Biochemist: The target is a DUF6924 domain-containing protein from Actinomycetes.

Target sequence: MISLAGGSNIRGRQLVERLEPRNGPRTKKDTPMNMLPATEAMLVLRTDFSDQDAWEAVRAAIGEPDEDGFLEDYDHLVEFLDDASYRDVSLEQILALIPDGYRHPILVVVDKTTITSVEMPVVLVDLNELNEEYGRTFRALPGELPLIEVNLSIGNMDFFEFADSADDDGVFRGFSD

Starting minibinder sequence: MSWSSNPALVRDLLPGESEDVEFVVRDIDGRLYRVRATVTEEPGAPYVKVRATVEEIEESELQ

This is the structural model for those sequences.
């Protein structure tokens, strides 16, 4: 028996249908979003799904910090949530999805700006309920995350110290010196 | 247990001084990781640096 899977060019039609071209009228969300997972690790939430290669670059930059060796094997302390059901969710929606069991002081969001920027600036969200500015955000370079996360988690520094040190474009690139 | 669920042990370190901490993190798949970290006060900076090793452990080791 000859398989016709490769014998005629039906591949293109199936591929197009399976890839589902962007039809203009499909901008709705059909499925209720699940709560974010309860985890003790720092959660990194993907909200832009337009460029998989860029996502992989961001994931590598976060999980494999530079040679300074702040936290070897850091990727074990970071939980990447790559679920398309969170496409384009807003900050308000994200805050409503934080479960009682998520106890980390921040959430990291990888959004369209992160994906389309050369520096890959991720969003950090203040989840410390004791802060007056709960839900405040700033952006940071992925390489700064281990330092920020550790100093917040052990209570050595507060979220505002990093947020107020971001550059004029809202991106924290390290402290002056 | 996580960084945020343990009281901070880093206090009053002199520049260059270090302190060892240990804690356990559970990921969303339920896997457990023991983190052994050395926290060092960075001279001239408001932040501390951390060096850590991470080891997966079994649930029975949580006792």
């Amino acid at each position: 028996m000859i398989s016709l899977a490769g014998g005629s060019n039906i591949r293109g039609r199936q591929l197009v249908e399976r890839l589902e071209p962007r039809n203009g009228p499909r901008t709705k969300k059909d499925t209720p979003m699940n709560m974010l997972p309860a985890t003790e690790a720092m959660l990194v939430l993907r909200t832009d799904f337009s460029d998989q290669d860029a996502w992989e670059a961001v994931r590598a930059a976060i999980g494999e910090p530079d040679e300074d060796g702040f936290l070897e094997d850091y990727d074990h302390l970071v939980e990447f949530l790559d679920d398309a059901s969170y496409r384009d969710v807003s900050l308000e929606q994200i805050l409503a999805l934080i479960p009682d069991g998520y106890r980390h002081p921040i959430l990291v969001v990888v959004d369209k700006t992160t994906i389309t920027s050369v520096e890959m600036p991720v969003v950090l969200v203040d989840l410390n309920e004791l802060n007056e500015e709960y839900g405040r955000t700033f952006r940071a370079l992925p390489g700064e995350l281990p330092l920020i996360e550790v100093n917040l988690s052990i209570g050595n520094m507060d979220f505002f110290e990093f947020a107020d040190s971001a550059d004029d474009d809202g991106v924290f690139r390290g402290f002056s010196d | 247990m996580s960084w945020s669920s343990n009281p901070a042990l880093v206090r009053d370190l002199l520049p260059g001084e270090s302190e060892d901490v240990e804690f356990v993190v559970r990921d969303i798949d339920g896997r457990l990781y023991r983190v052994r970290a050395t926290v060092t006060e960075e001279p001239g900076a408001p932040y501390v640096k951390v060096r850590a090793t991470v080891e997966e452990i079994e649930e029975s080791e949580l006792q």

Structural biologist: All structures and outcomes here are predicted rather than measured, so real binding may differ.

Biochemist: In the first round, is binding gained or reduced with methionine in place of the binder's Phe23?

Structural biologist: Neither; predicted binding is about unchanged. Phe23, in the first strand, has no stable target contact. Methionine meets target Leu4 in a shifted pose, and binder Val39 reaches target Ile154, but without a net benefit. The starting design remains our reference, the best so far, on which each substitution is made.

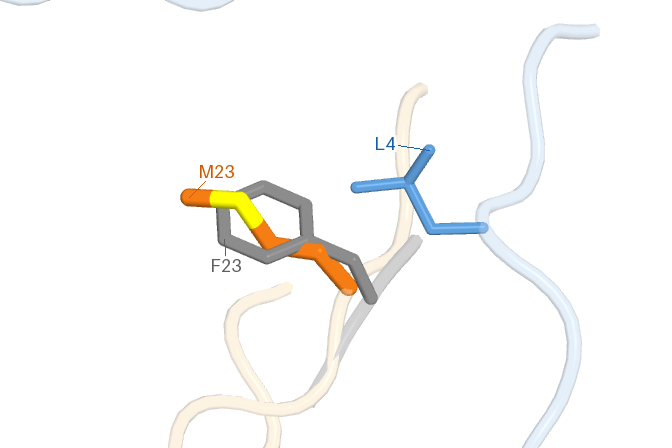
Methionine in place of Phe23 near target Leu4, with the old binder overlaid on the new pose, the old side chain gray, the new one orange and target residues blue. Only one of the repeated predictions is pictured each time, with dashes for its possible hydrogen bonds; the text goes by what most predictions agree on, which may be fewer bonds.

Biochemist: Is arginine in place of binder Asp27 harmful or helpful to the complex?

Structural biologist: Helpful, by a large predicted margin. Aspartate on the first strand puts a negative charge close to target Glu79. Arginine instead lies against Glu79, forms a salt bridge with it, and hydrogen bonds to the backbone of target Asp75, His76 and Val78. The gain plausibly comes from turning repulsion into attraction with a side chain long enough to reach that backbone. This becomes the reference.

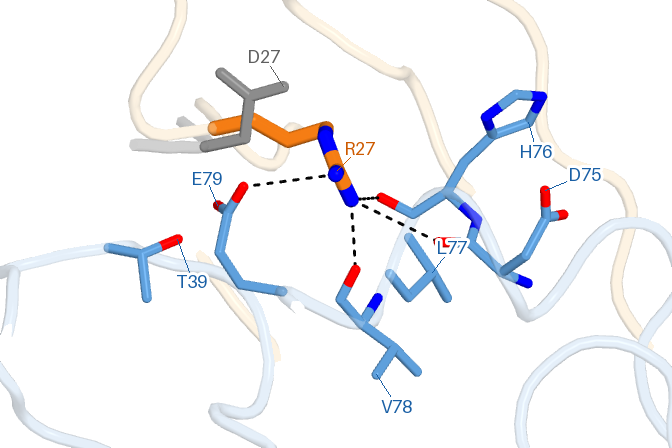
Arginine in place of Asp27, with target Thr39, Asp75, His76, Leu77, Val78 and Glu79.

Biochemist: Estimate whether isoleucine in place of binder Val10 improves, impairs or maintains binding.

Structural biologist: It likely maintains binding. From the binder's helix, either side chain rests against target Ile154, so the extra carbon seems to add little to an existing hydrophobic contact. Valine stays.

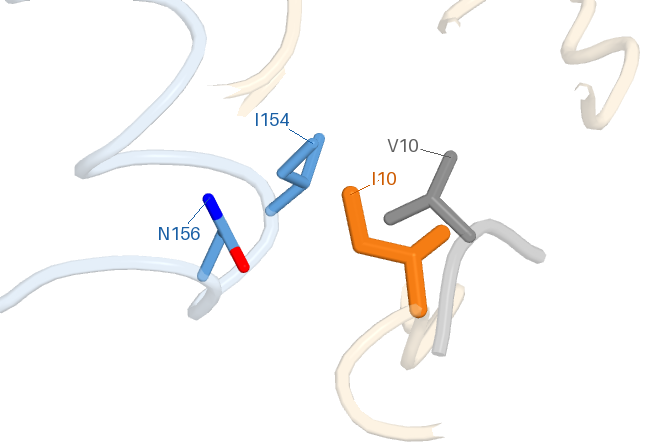
Isoleucine in place of Val10, with target Ile154 and Asn156.

Biochemist: Does leucine in place of binder Ile28 enhance binding?

Structural biologist: No, modelled binding is essentially unaltered. Both isomers fit this loop position against target Pro37, Thr39 and Glu79, keeping a backbone hydrogen bond to Glu79. Binder Val10 picks up target Asn156, while binder Arg26 loses its backbone pairing with target Glu40. The reference keeps isoleucine.

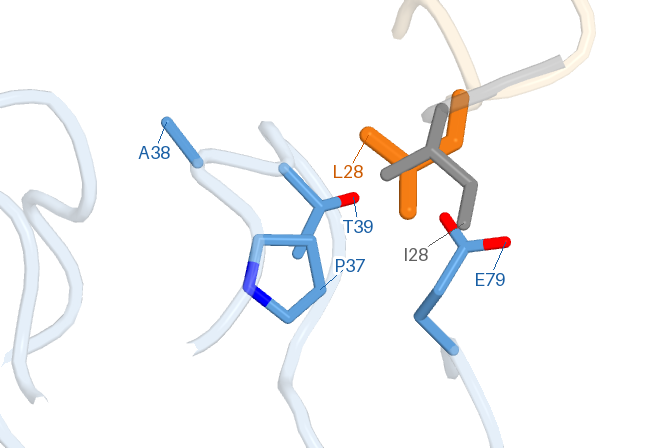
Leucine in place of Ile28, with target Pro37, Ala38, Thr39 and Glu79.

Biochemist: What is the expected outcome of phenylalanine in place of binder Tyr33?

Structural biologist: Likely comparable to the reference. Either ring on the second strand leans on target His76, suggesting that the hydroxyl contributes little here. Tyrosine is retained.

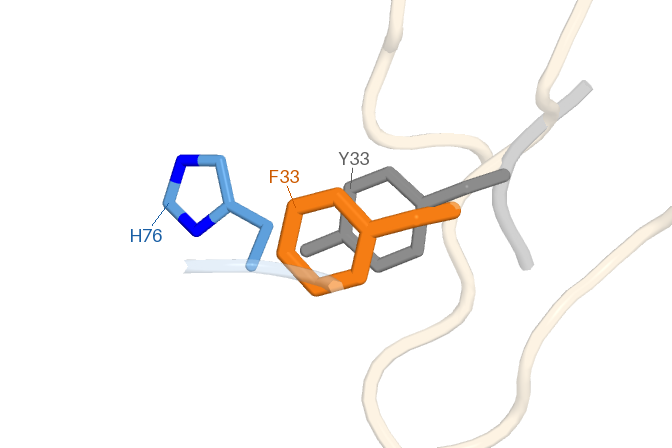
Phenylalanine in place of Tyr33, beside target His76.

Biochemist: With asparagine in place of Thr53, does the binder hold the target more tightly?

Structural biologist: No, predicted binding is essentially unchanged. Neither residue at this third-strand position makes a lasting target contact. Binder Arg51 now touches target Phe70, without evident benefit, and the reference stands.

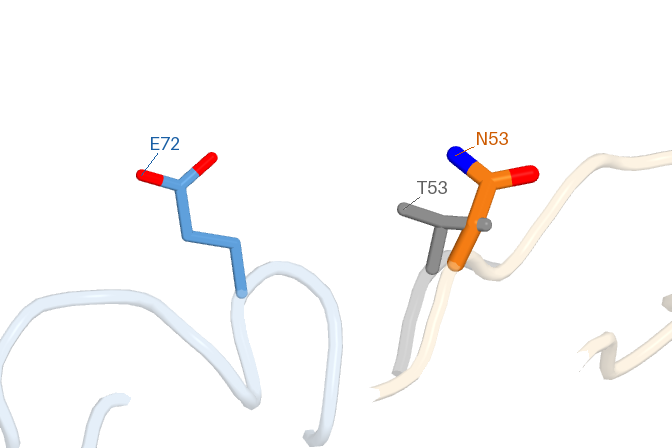
Asparagine in place of Thr53, with target Glu72.

Biochemist: Is binding gained or reduced with arginine in place of binder Val54?

Structural biologist: Greatly reduced, in the prediction. Valine on the third strand nestles against target Asp73, His76 and Leu77. Arginine keeps Asp73 and His76, even hydrogen bonding to the histidine, but loses Leu77. The pose shifts, and binder Arg27 loses its bond to the backbone of target Asp75. A long, charged side chain apparently fits poorly where a compact hydrophobic one sits, so valine stays.

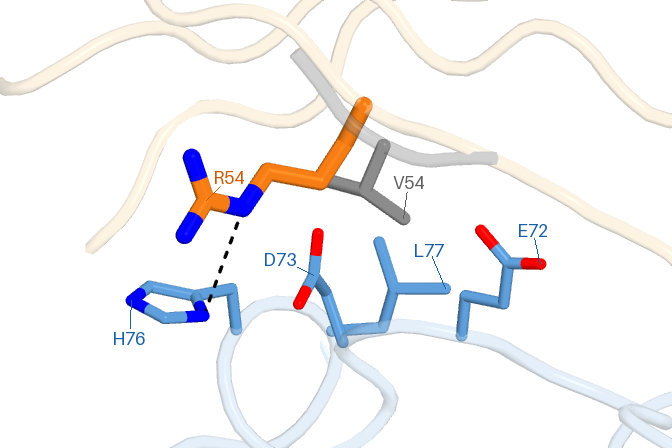
Arginine in place of Val54, with target Glu72, Asp73, His76 and Leu77.

Biochemist: Is arginine in place of binder Glu41 harmful or helpful?

Structural biologist: Helpful, as modelled. Glutamate on the second strand has no consistent target partner, whereas arginine hydrogen bonds to target Asn156. The binder's helix also engages that target loop: Pro7 meets Gly155, Val10 meets Asn156, and Arg11 bonds to the Gly155 backbone. Arginine's reach and hydrogen bond donors may help settle this whole edge. The new reference carries Arg27 and Arg41.

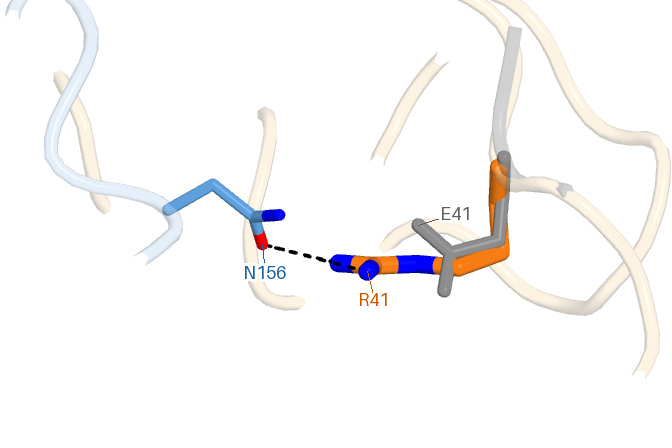
Arginine in place of Glu41, with target Asn156.

Biochemist: Would you estimate that threonine in place of that Arg41 improves, impairs or maintains binding?

Structural biologist: It likely impairs binding. The hydrogen bond to target Asn156 disappears, and no stable contact replaces it. Threonine can donate a hydrogen bond but is probably too short, while the original glutamate is longer but lacks a side-chain donor. Arginine stays.

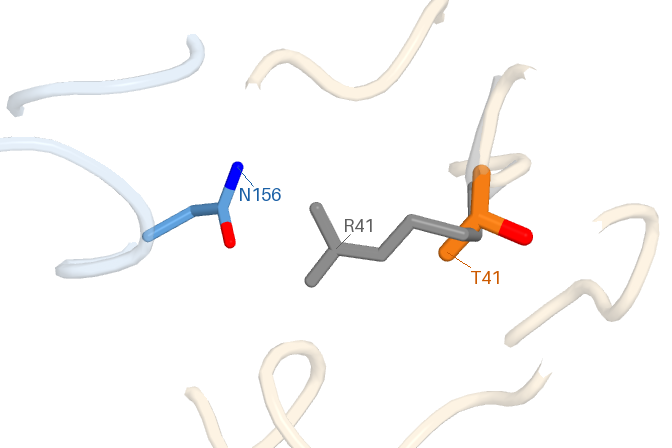
Threonine in place of Arg41, with target Asn156.

Biochemist: Does proline in place of binder Thr40 enhance binding?

Structural biologist: No, it reduces predicted binding. Neither residue engages the target steadily, yet binder Pro7 loses contact with target Gly155, binder Arg11 loses a hydrogen bond to the backbone of target Asn156, and binder Arg26 no longer rests against target Glu40. Proline lacks an amide hydrogen and restricts the backbone, so it may distort the second strand and act indirectly. Threonine is kept.

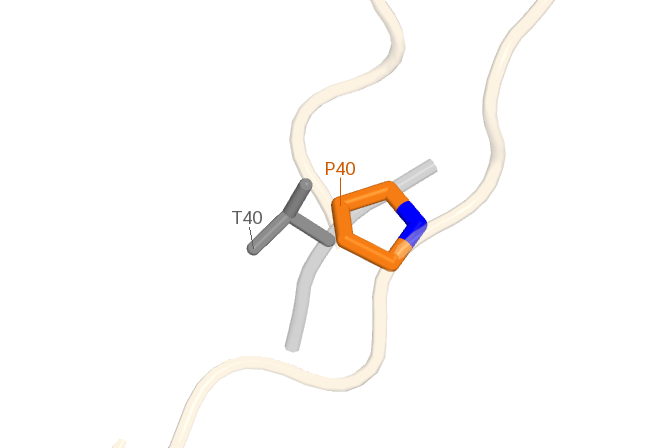
Proline in place of Thr40, with no target residue close enough to draw.

Biochemist: What outcome is expected from threonine in place of binder Ser2?

Structural biologist: Binding is likely comparable to the reference. In this loop near the chain's start, serine only grazes target Ser153, and threonine only brushes target Glu40. Neither seems to matter much, and serine stays.

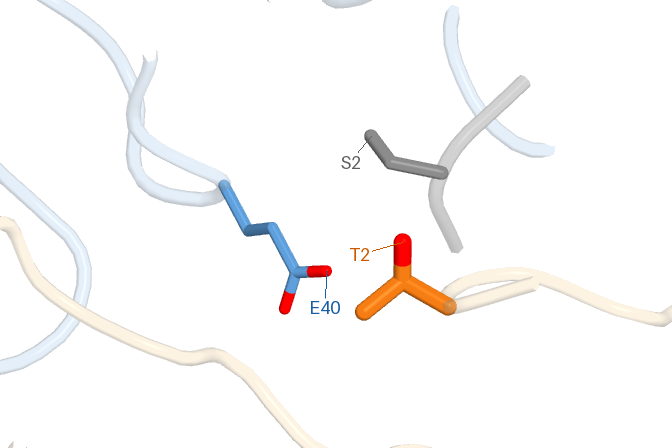
Threonine in place of Ser2 near target Glu40, with the old binder overlaid on the new pose.

Biochemist: On the current reference, does methionine in place of binder Phe23 give tighter binding?

Structural biologist: Yes, it is predicted to bind more tightly. Neither side chain holds a target contact here, but binder Trp3 gains a hydrogen bond to target Ser153, and binder Val21 and Val39 close against target Ile154. Flexible methionine may let those residues settle differently. The same substitution is neutral in the first round, so its value appears to depend on Arg27, Arg41 or both, though the contacts don't show why. Met23 joins the reference.

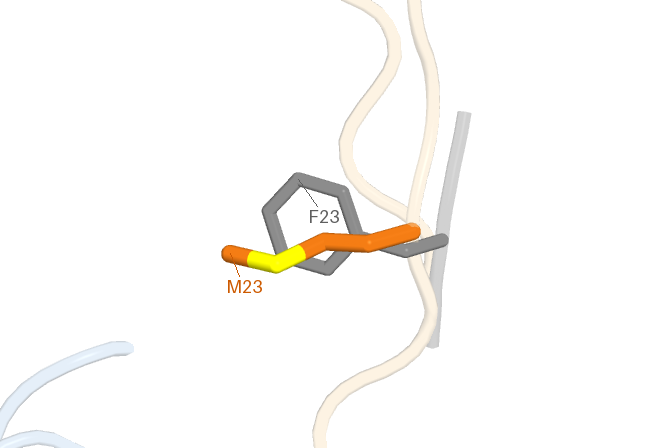
Methionine in place of Phe23, with no target residue near enough to show.

Biochemist: Is binding gained or reduced with isoleucine in place of binder Trp3?

Structural biologist: Reduced, according to the prediction. Isoleucine in this loop still touches target Ser153 and Ile154, but its side chain cannot supply tryptophan's hydrogen bond to Ser153. Binder Val21 also loses target Ile154. Hydrophobicity alone seems insufficient, and tryptophan, with its broad ring and polar NH, stays.

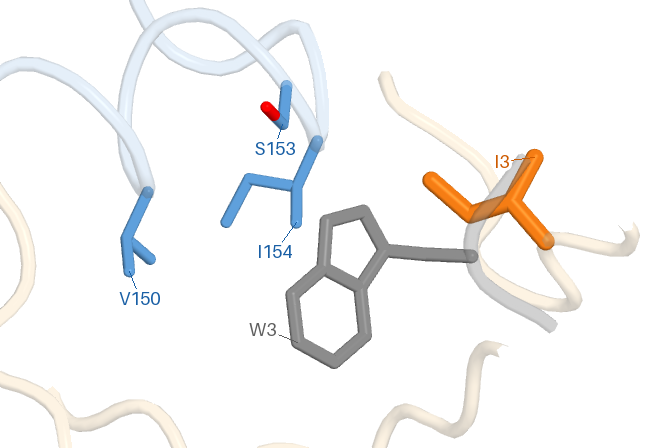
Isoleucine in place of Trp3, with target Val150, Ser153 and Ile154.

Biochemist: Is tyrosine in place of binder Val48 harmful or helpful to the complex?

Structural biologist: Harmful, with a large predicted loss. This third-strand position keeps its backbone hydrogen bond to target Asn151, and tyrosine adds contacts with target Ile154 and Asn156. However, binder Met1, Trp3 and Pro7 lose target His104, Ile154 and Gly155, respectively. The bulky ring probably makes its own contacts by crowding out others. Valine remains.

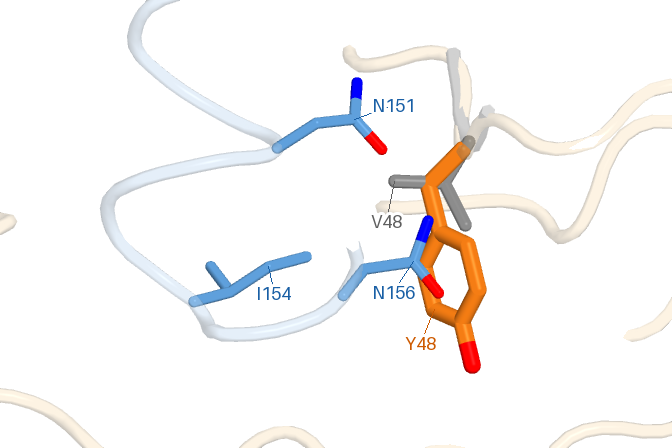
Tyrosine in place of Val48, with target Asn151, Ile154 and Asn156.

Biochemist: Estimate the effect on binding of histidine in place of binder Val50.

Structural biologist: It likely maintains binding. Valine on the third strand contacts target Phe70 and Val150; histidine keeps Val150 and trades Phe70 for Leu71 and Pro146. Target Phe70 now meets binder Arg51, and its packing with binder Ala52 gives way to a hydrogen bond between their backbones. The exchanges seem to balance, and the reference is unchanged.

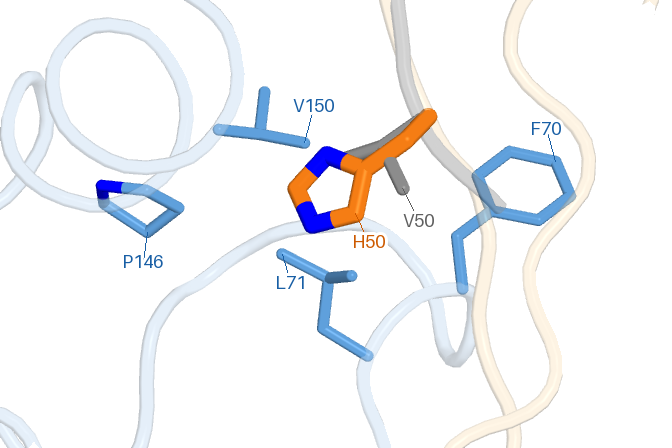
Histidine in place of Val50, with target Phe70, Leu71, Pro146 and Val150.

Biochemist: Does histidine in place of binder Val25 enhance binding?

Structural biologist: No, modelled binding is weaker. Valine on the first strand sits against target Glu40, Ala41 and Leu77, and histidine loses Glu40. Binder Tyr33 gains a hydrogen bond to target His76, but binder Trp3 loses its bond to target Ser153, and binder Met1 and Val21 part from target His104 and Ile154. A larger, polar ring may sit awkwardly against alanine and leucine, so valine stays.

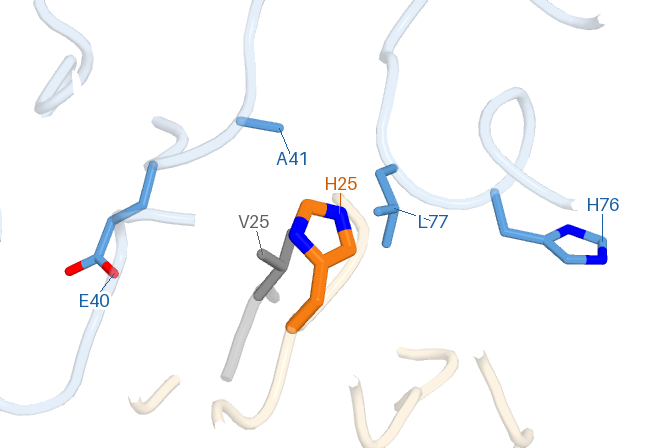
Histidine in place of Val25, with target Glu40, Ala41, His76 and Leu77.

Biochemist: Does the binder with tyrosine in place of Thr53 bind more tightly than the reference?

Structural biologist: No, expected binding is essentially unchanged. Threonine just skims target Leu71, and tyrosine finds no steady partner. Together with the asparagine round, this suggests a tolerant position. Threonine is retained.

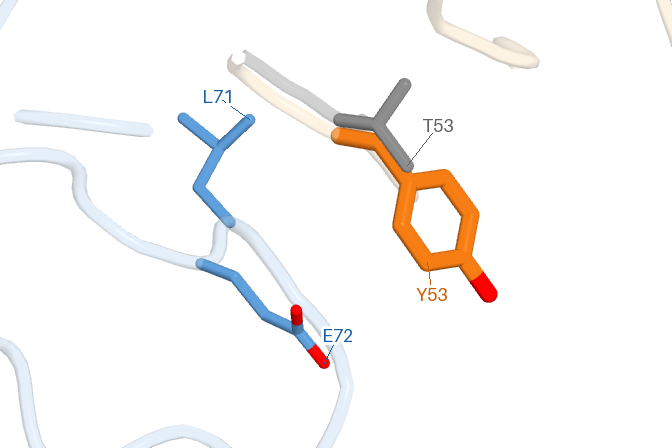
Tyrosine in place of Thr53, with target Leu71 and Glu72.

Biochemist: Which design is best overall?

Structural biologist: The one with methionine in place of Phe23 and arginine in place of both Asp27 and Glu41. It is predicted to bind far better than the start, with a confidently modelled interface.

Its sequence is: MSWSSNPALVRDLLPGESEDVEMVVRRIDGRLYRVRATVTREPGAPYVKVRATVEEIEESELQ

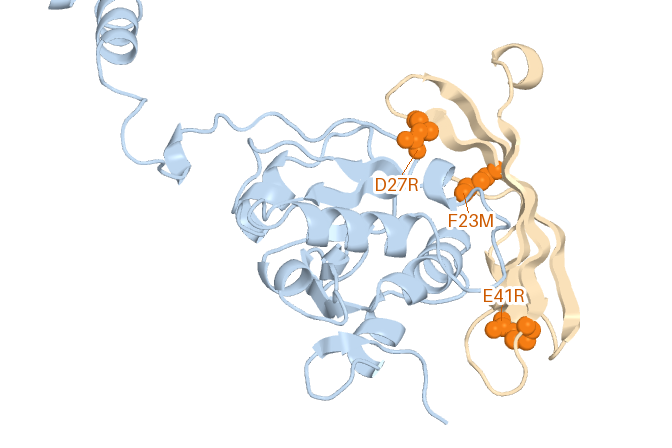
The whole final complex, with the target pale blue, the binder pale orange and the side chains that differ from the start as orange spheres.

Biochemist: What does this target want from a binder?

Structural biologist: The predictions favor long hydrogen bond donors at binder positions 27 and 41: arginine facing target Glu79 and the nearby backbone, and arginine reaching target Asn156. They favor hydrophobic cover for target Ile154 from binder Trp3, Val10, Val21 and Val39, with the tryptophan also bonding to target Ser153. Binder Met23 seems to help indirectly once the arginines are present. Compact valines suit binder positions 25 and 54, against target Leu77, and position 48, whose backbone bonds to target Asn151.

Conservative substitutions are tolerated at binder positions 2, 10, 28 and 33, as are histidine at 50 and asparagine or tyrosine at 53. The predictions argue against a negative charge at 27, glutamate or threonine at 41, isoleucine at 3, proline in the strand at 40, and bulky replacements for the valines at 25, 48 and 54, even when they bring new contacts.